Designing a nanobody against a BrnT family toxin

A surface that mixes glutamates with exposed hydrophobic side chains poses a chemical problem: a binder must cover the greasy groups without stripping water from charges it cannot pair. The target here, a BrnT family toxin from unclassified Candidatus Omnitrophota, presented such a site.

Target sequence: MNIHAFDWDEKNENHIAEHGVAIFEVEEAILFSRPFYERSREGRYVAYCVTEEGRYLFIVFVIKGSGRIRVISARDMTEKEKHYYKKRKGMK

Starting nanobody: QVQLVESGGGLVQAGGSLRLSCAASGFTDSIRLIAWFRRAPGKEREFVAAITWGWGLTYYADSVKGRFTISRDHAKNTVSLQMNSLRPEDTAVYYCAATVKYGGRYNQPSDYSYWGQGTRVTVSA

A model of the two together, with the target as the first chain:
């Protein structure tokens, strides 16, 4: 998946802010952390990624075309999700 | 806890260039973002540019995009703003700011906890 652009407005920015997540954290993680992606329901995708500072993020998004996405939600991973992520990345 | 000191301001003709520098000291390993804001006479502070301390993702106000470049030097704990093709409307006091918080918005002054004293830039017609 080759993501290079993001659709933001007040609605989705405020939604991720409810979880204490900022736009720059999402964008940096997606652009630089080599996320692990999965398809979800209703045309949505999930990105599992880690910021440079070690924050584990779970990001739900839809594809808008040509490497552009709209973020639906973003939050910290649960402990179960971190375990799954580490297994998929070959980490202990 | 974090101290920021700007330098590099001055008087320059329109079309010219200046390079601003922001030196960070104190608990700098806690920094998440460093940004430049500016205040023109009679106006509120406006966002100019920001850079993430981690992997160097950059953000610019539309009014400066293509003319200004923000960069950082981890070894020296400095952030620079290269300002090219300067215009009279770029005349302002330029402030360096840093946030140490998760979830801070890059373009909102209220989300930045540490501020420098400012450096004056005057662009003559």
């Amino acid at each position: 998946m080759n993501i290079h652009a993001f659709d933001w407005d007040e609605k989705n920015e405020n939604h991720i802010a409810e979880h204490g997540v900022a736009i720059f954290e999402v964008e940096e993680a997606i652009l630089f952390s080599r996320p692990f992606y999965e398809r979800s329901r209703e045309g949505r995708y999930v990105a599992y990624c880690v910021t440079e500072e070690g924050r584990y993020l779970f990001i739900v998004f839809v594809i808008k075309g040509s490497g552009r996405i709209r973020v639906i939600s973003a939050r910290d991973m649960t402990e179960k999700e971190k375990h799954y992520y580490k297994k998929r990345k070959g980490m202990k | 806890q974090v101290q920021l000191v700007e330098s590099g301001g001055g008087l320059v003709q329109a079309g010219g260039s200046l390079r601003l520098s922001c030196a960070a000291s104190g608990f700098t390993d806690s920094i998440r973002l460093i940004a430049w804001f500016r205040r023109a006479p009679g106006k509120e502070r406006e966002f100019v540019a920001a850079i993430t301390w981690g992997w160097g993702l950059t953000y610019y106000a539309d009014s400066v995009k293509g003319r200004f470049t923000i960069s950082r030097d981890h070894a020296k704990n400095t952030v620079s703003l290269q300002m090219n093709s300067l215009r009279p409307e770029d005349t302002a006091v330029y402030y360096c700011a840093a946030t140490v918080k998760y979830g801070g918005r890059y373009n909102q002054p209220s989300d930045y906890s540490y501020w420098g004293q400012g450096t004056r830039v005057t662009v003559s017609a």

Every structure and outcome below was computed, and none was measured at the bench. Numbering is sequential along each chain and follows no antibody scheme. Each trial made swaps in the parent, the best nanobody so far, and they were carried forward only where stated.

Trial 1 was R32E/G104S. Binder R32, in CDR1, lay against target E53, while G104, in CDR3, grazed target A22 and F24. Predicted affinity was about unchanged. Both new residues kept those contacts, and the glutamate seemed tolerated despite the like charges of target E25 and E53.

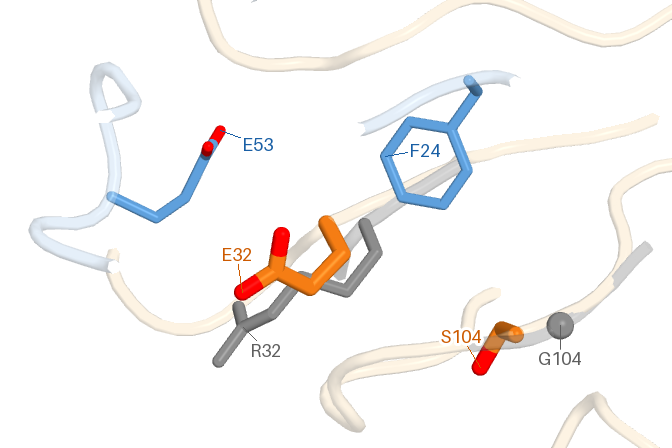
R32E/G104S near target F24 and E53, with old side chains gray, new ones orange and target residues blue. These views use one predicted model apiece and draw its polar contacts as dashes; the text counts only contacts that most of the models share.

Trial 2, G103Q, replaced a CDR3 glycine whose backbone hydrogen-bonded to target E25. Computed binding went down sharply, and the complex could not be modelled reliably. The position may lack room for a side chain, or need a backbone shape that glycine adopts most easily.

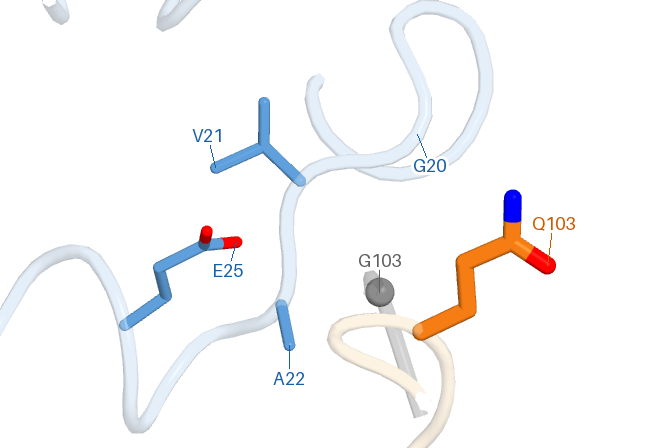
G103Q with target G20, V21, A22 and E25.

Trial 3, T52V/G103L, changed that glycine along with CDR2's T52, which touched target F24 and hydrogen-bonded to target E28. The predicted loss was large, leaving no dependable binding geometry. Valine lacks threonine's hydroxyl, but losing the glycine could have been enough.

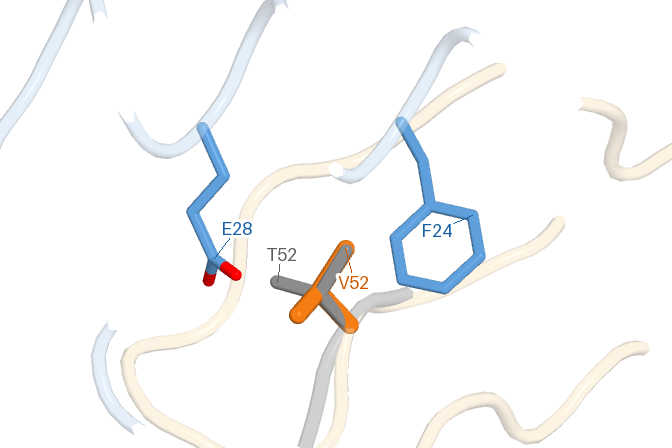
T52V overlaid on the parent's pose, with target F24 and E28.

Trial 4, G54R, altered a CDR2 glycine that only brushed target E28, E52 and E53. Predicted affinity increased, and this variant became the parent. The arginine formed a salt bridge with target E52, which probably outweighed the contacts binder W55 lost with target T51 and E52.

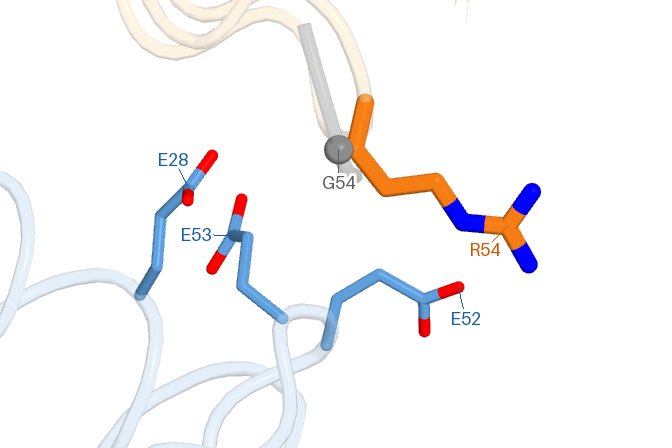
G54R beside target E28, E52 and E53.

Trial 5 was L33Y/G103Y. Binder L33, in CDR1, rested on target F24, and the glycine bonded to target E25. The variant was predicted to bind far more weakly and had no reliable placement. Either new ring could have crowded the interface.

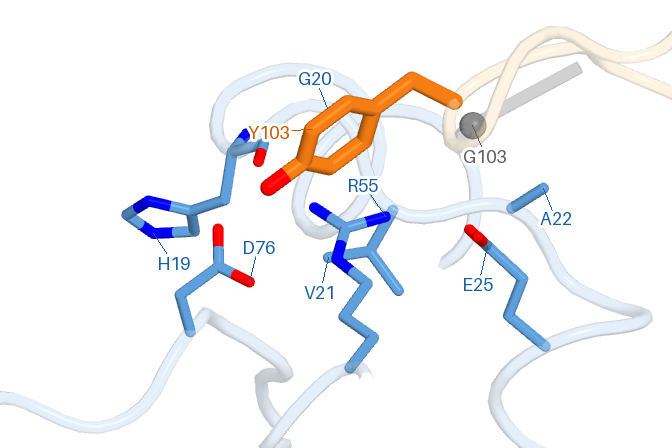
G103Y overlaid on the parent's pose, among target H19, G20, V21, A22, E25, R55 and D76.

Trial 6, L33S, changed only the leucine against target F24. Predicted affinity fell steeply, and the binding mode became uncertain. A small, polar serine presumably could not supply the hydrophobic cover that leucine gave the ring.

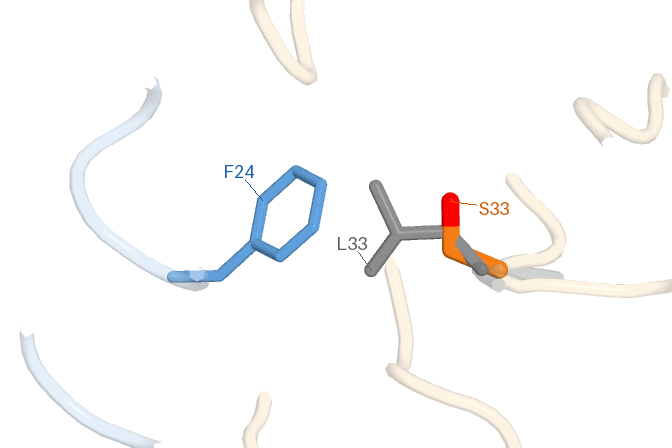
L33S next to target F24.

Trial 7 made Y102R/Q108I in CDR3. The tyrosine leaned on target R55, and the glutamine had no lasting target contact. Computed binding went up, and both swaps were kept. Binder R102 still touched target R55 despite their like charges, while I108 found no steady partner. These contacts did not explain the gain, and neither swap could be credited alone.

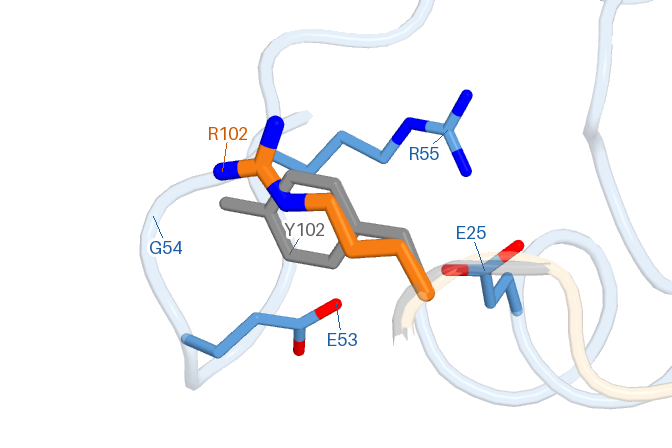
Y102R with target E25, E53, G54 and R55.

Trial 8, L57N, replaced a CDR2 leucine nestled among target E27, E28, L31 and F32. This variant was expected to be a much weaker binder, and no trustworthy complex emerged. Asparagine is close to leucine in size, so its polarity was the likely problem beside target L31 and F32.

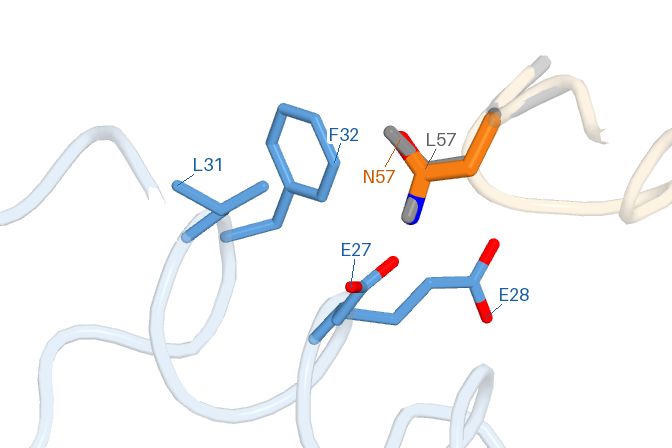
L57N overlaid on the parent's pose, with target E27, E28, L31 and F32.

Trial 9, T52I/Y106G, changed the threonine bonded to target E28 and a CDR3 tyrosine that skimmed target I23. A large predicted loss followed, with the nanobody's position unresolved. The missing threonine hydroxyl was again a suspect, though the new glycine might also have loosened CDR3.

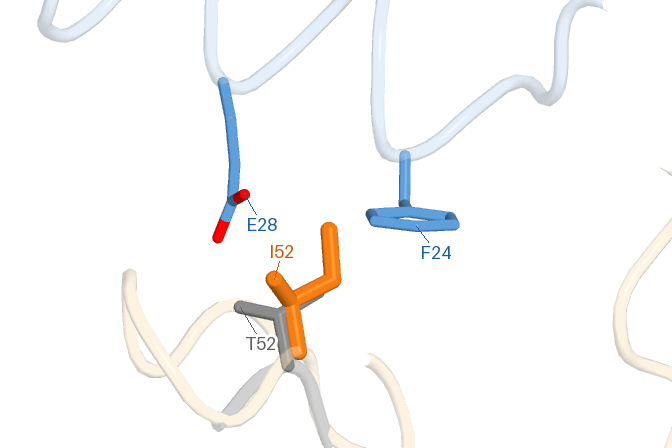
T52I overlaid on the parent's pose, with target F24 and E28.

Trial 10, T52V/Y59P, involved the same threonine and CDR2's Y59, which lay across target I23, F24 and E27 and hydrogen-bonded to that glutamate. Computed binding dropped heavily, without a credible docked structure. Neither new side chain could make the old hydrogen bonds, and proline may have distorted the backbone.

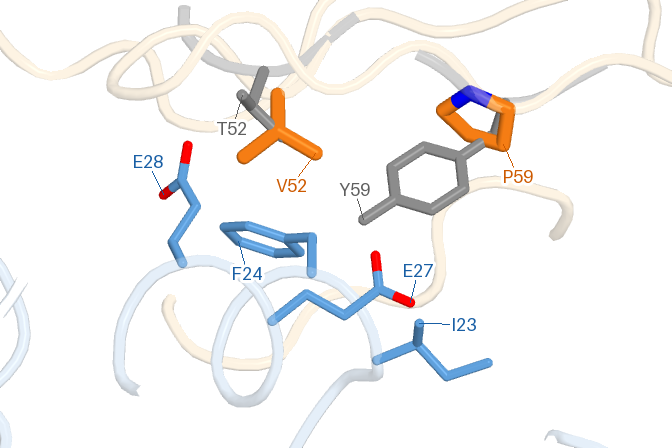
T52V/Y59P overlaid on the parent's pose, with target I23, F24, E27 and E28.

Trial 11, Y59S, changed just that tyrosine, the partner of target E27. Predicted affinity decreased greatly, and the interface was left undefined. Serine keeps a hydroxyl, but was probably too short to reach the glutamate or cover target I23 and F24.

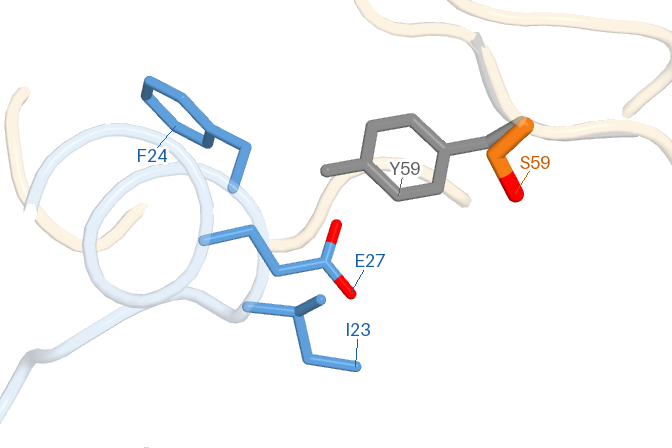
Y59S overlaid on the parent's pose, with target I23, F24 and E27.

Trial 12 was L33I/W55V. The leucine met target F24, and the CDR2 tryptophan, in this parent, met target E28, F32 and E52. The pair was predicted to bind much more weakly. Both replacements kept those partners, but binder R54 lost its salt bridge, and binder R32 and T52 lost packing against target F24 and E28, respectively. Side chains branching near the backbone may have shifted their neighbours.

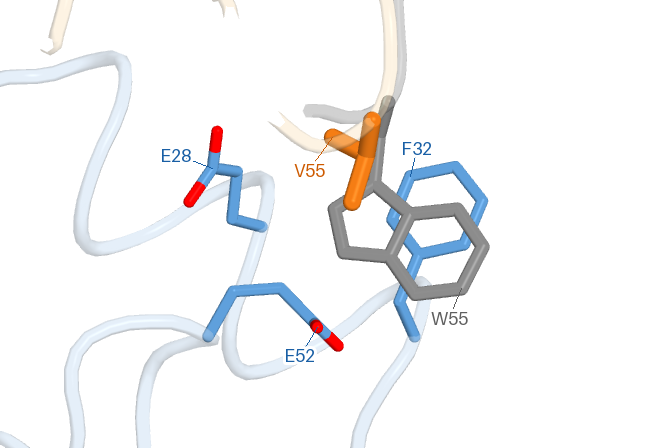
W55V with target E28, F32 and E52.

Trial 13, R102P, replaced the arginine lying against target R55. Computed binding went down. Proline made only glancing contact with target E25 and R55, suggesting that it lacked the reach or flexibility to preserve the packing.

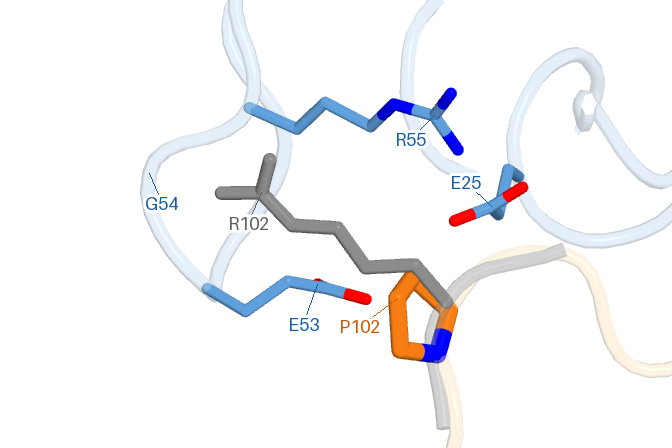
R102P with target E25, E53, G54 and R55.

Trial 14, W55H/R102N, exchanged that arginine and the tryptophan on target E28, F32 and E52. Predicted affinity held roughly level, so the parent stayed. Histidine touched target E28 and F32 and hydrogen-bonded to the glutamate, while asparagine rested on target R55. A smaller ring and a neutral amide apparently sufficed, unless opposing effects cancelled.

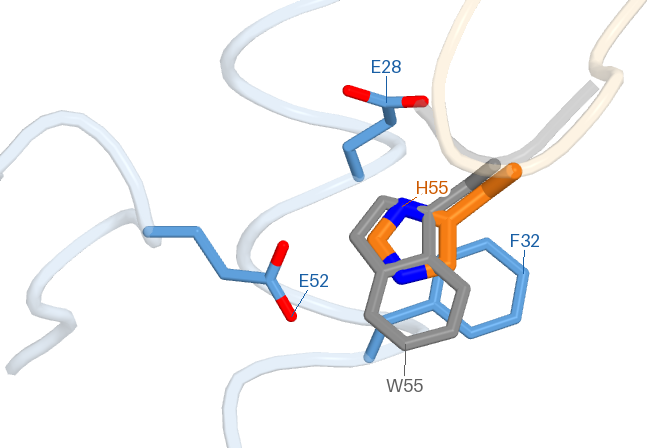
W55H with target E28, F32 and E52.

Trial 15, L33M/R102D, changed the leucine on target F24 and the arginine on target R55. The result was a large predicted loss. Methionine still reached the ring, but aspartate lost the packing and sat near target E25. Charge repulsion was a plausible cause, though a poorer methionine fit could have contributed.

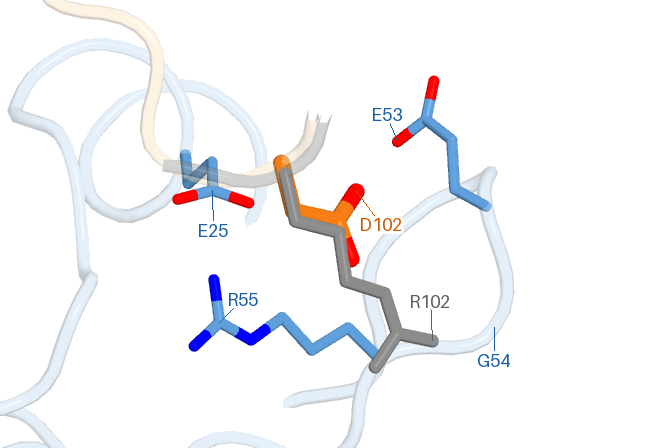
R102D with target E25, E53, G54 and R55.

Trial 16, W55N/L57H, replaced two CDR2 residues that shared target E28 and F32. The variant was expected to be a far weaker binder and could not be placed with confidence. Two more polar side chains likely left the hydrophobic patch poorly covered.

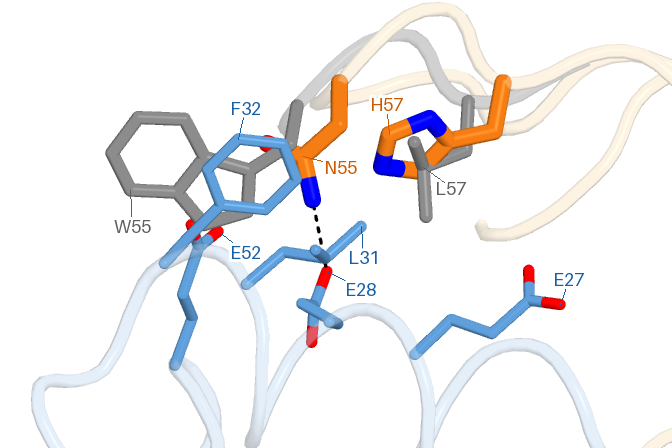
W55N/L57H with target E27, E28, L31, F32 and E52.

Trial 17, Y59L, returned to the tyrosine spanning target I23, F24 and E27. Computed binding went far down, with no well-defined complex. Hydrophobicity alone seemed insufficient. Together with Y59S, this suggested a need for both the ring and the hydroxyl at its tip.

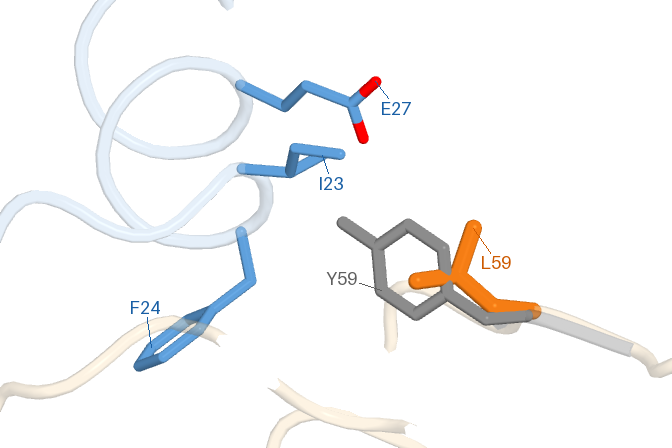
Y59L overlaid on the parent's pose, with target I23, F24 and E27.

Trial 18 was W55F/N107R. The tryptophan contacted target E28, F32 and E52, whereas the CDR3 asparagine had no regular partner. The variant was predicted to bind more tightly and became the parent. Phenylalanine preserved the contacts, and arginine added a salt bridge to target E13. That charge pair may explain the gain, but the swaps were not tested separately.

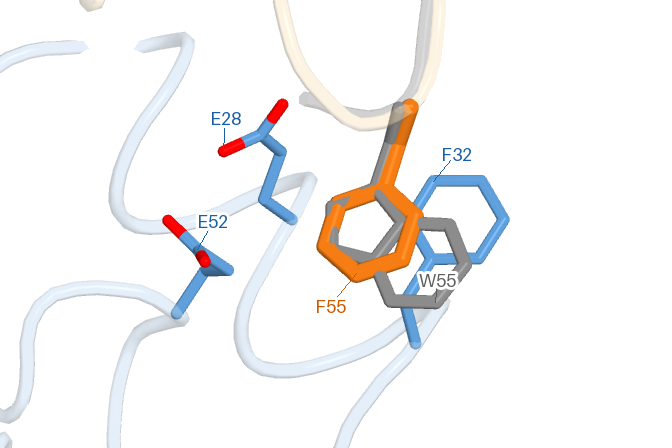
W55F with target E28, F32 and E52.

Trial 19, L57H/Y59W, changed the leucine against target L31 and F32 and the tyrosine bonded to target E27. Predicted affinity decreased sharply, and no reliable arrangement was found. Histidine's polarity, tryptophan's bulk or the missing hydroxyl could each have been responsible.

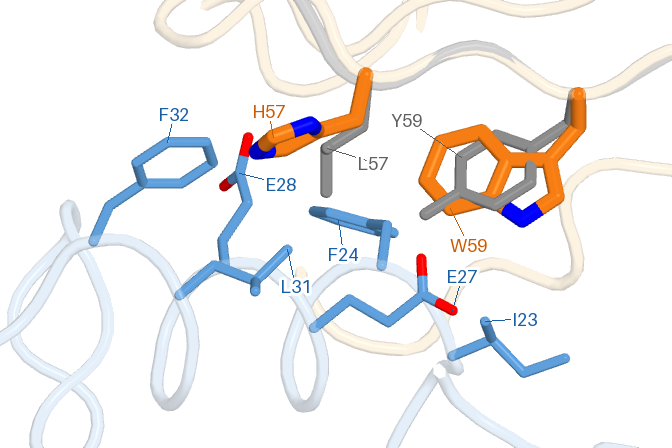
L57H/Y59W overlaid on the parent's pose, with target I23, F24, E27, E28, L31 and F32.

The best design of the series came from trial 18. It carried G54R/W55F/Y102R/N107R/Q108I and was predicted to bind far more tightly than the start, with a confidently modelled interface.

Final nanobody: QVQLVESGGGLVQAGGSLRLSCAASGFTDSIRLIAWFRRAPGKEREFVAAITWRFGLTYYADSVKGRFTISRDHAKNTVSLQMNSLRPEDTAVYYCAATVKRGGRYRIPSDYSYWGQGTRVTVSA

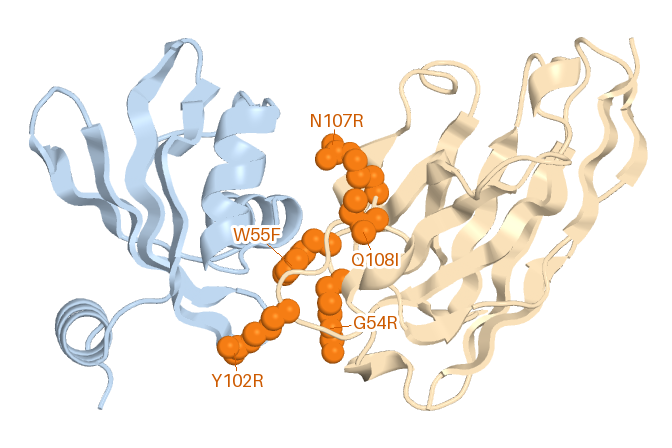
The final complex, with the target pale blue, the binder pale orange and side chains that differ from the start as orange spheres.

The predictions favored a binder that covered the target's helical hydrophobic residues and offered hydrogen bonds to the glutamates among them. That meant leucine at binder position 33 against target F24, leucine at 57 against target L31 and F32, and an aromatic ring at 55 beside target F32. Binder Y59 and T52 supplied hydroxyls for target E27 and E28, respectively, although the threonine was never changed alone, and the backbone of binder G103 engaged target E25.

Around this core, the favored design placed arginines within reach of glutamates: binder R54 with target E52, R107 with target E13 and, in the final model, R102 with target E53. Only the first was isolated as a predicted gain. The predictions argued against side chains at binder position 103, polar replacements for either leucine, substitutes for Y59 and proline at 102. Less certainly, because the swaps came in pairs, they disfavored losing the hydroxyl at 52, losing the ring at 55 and placing aspartate at 102.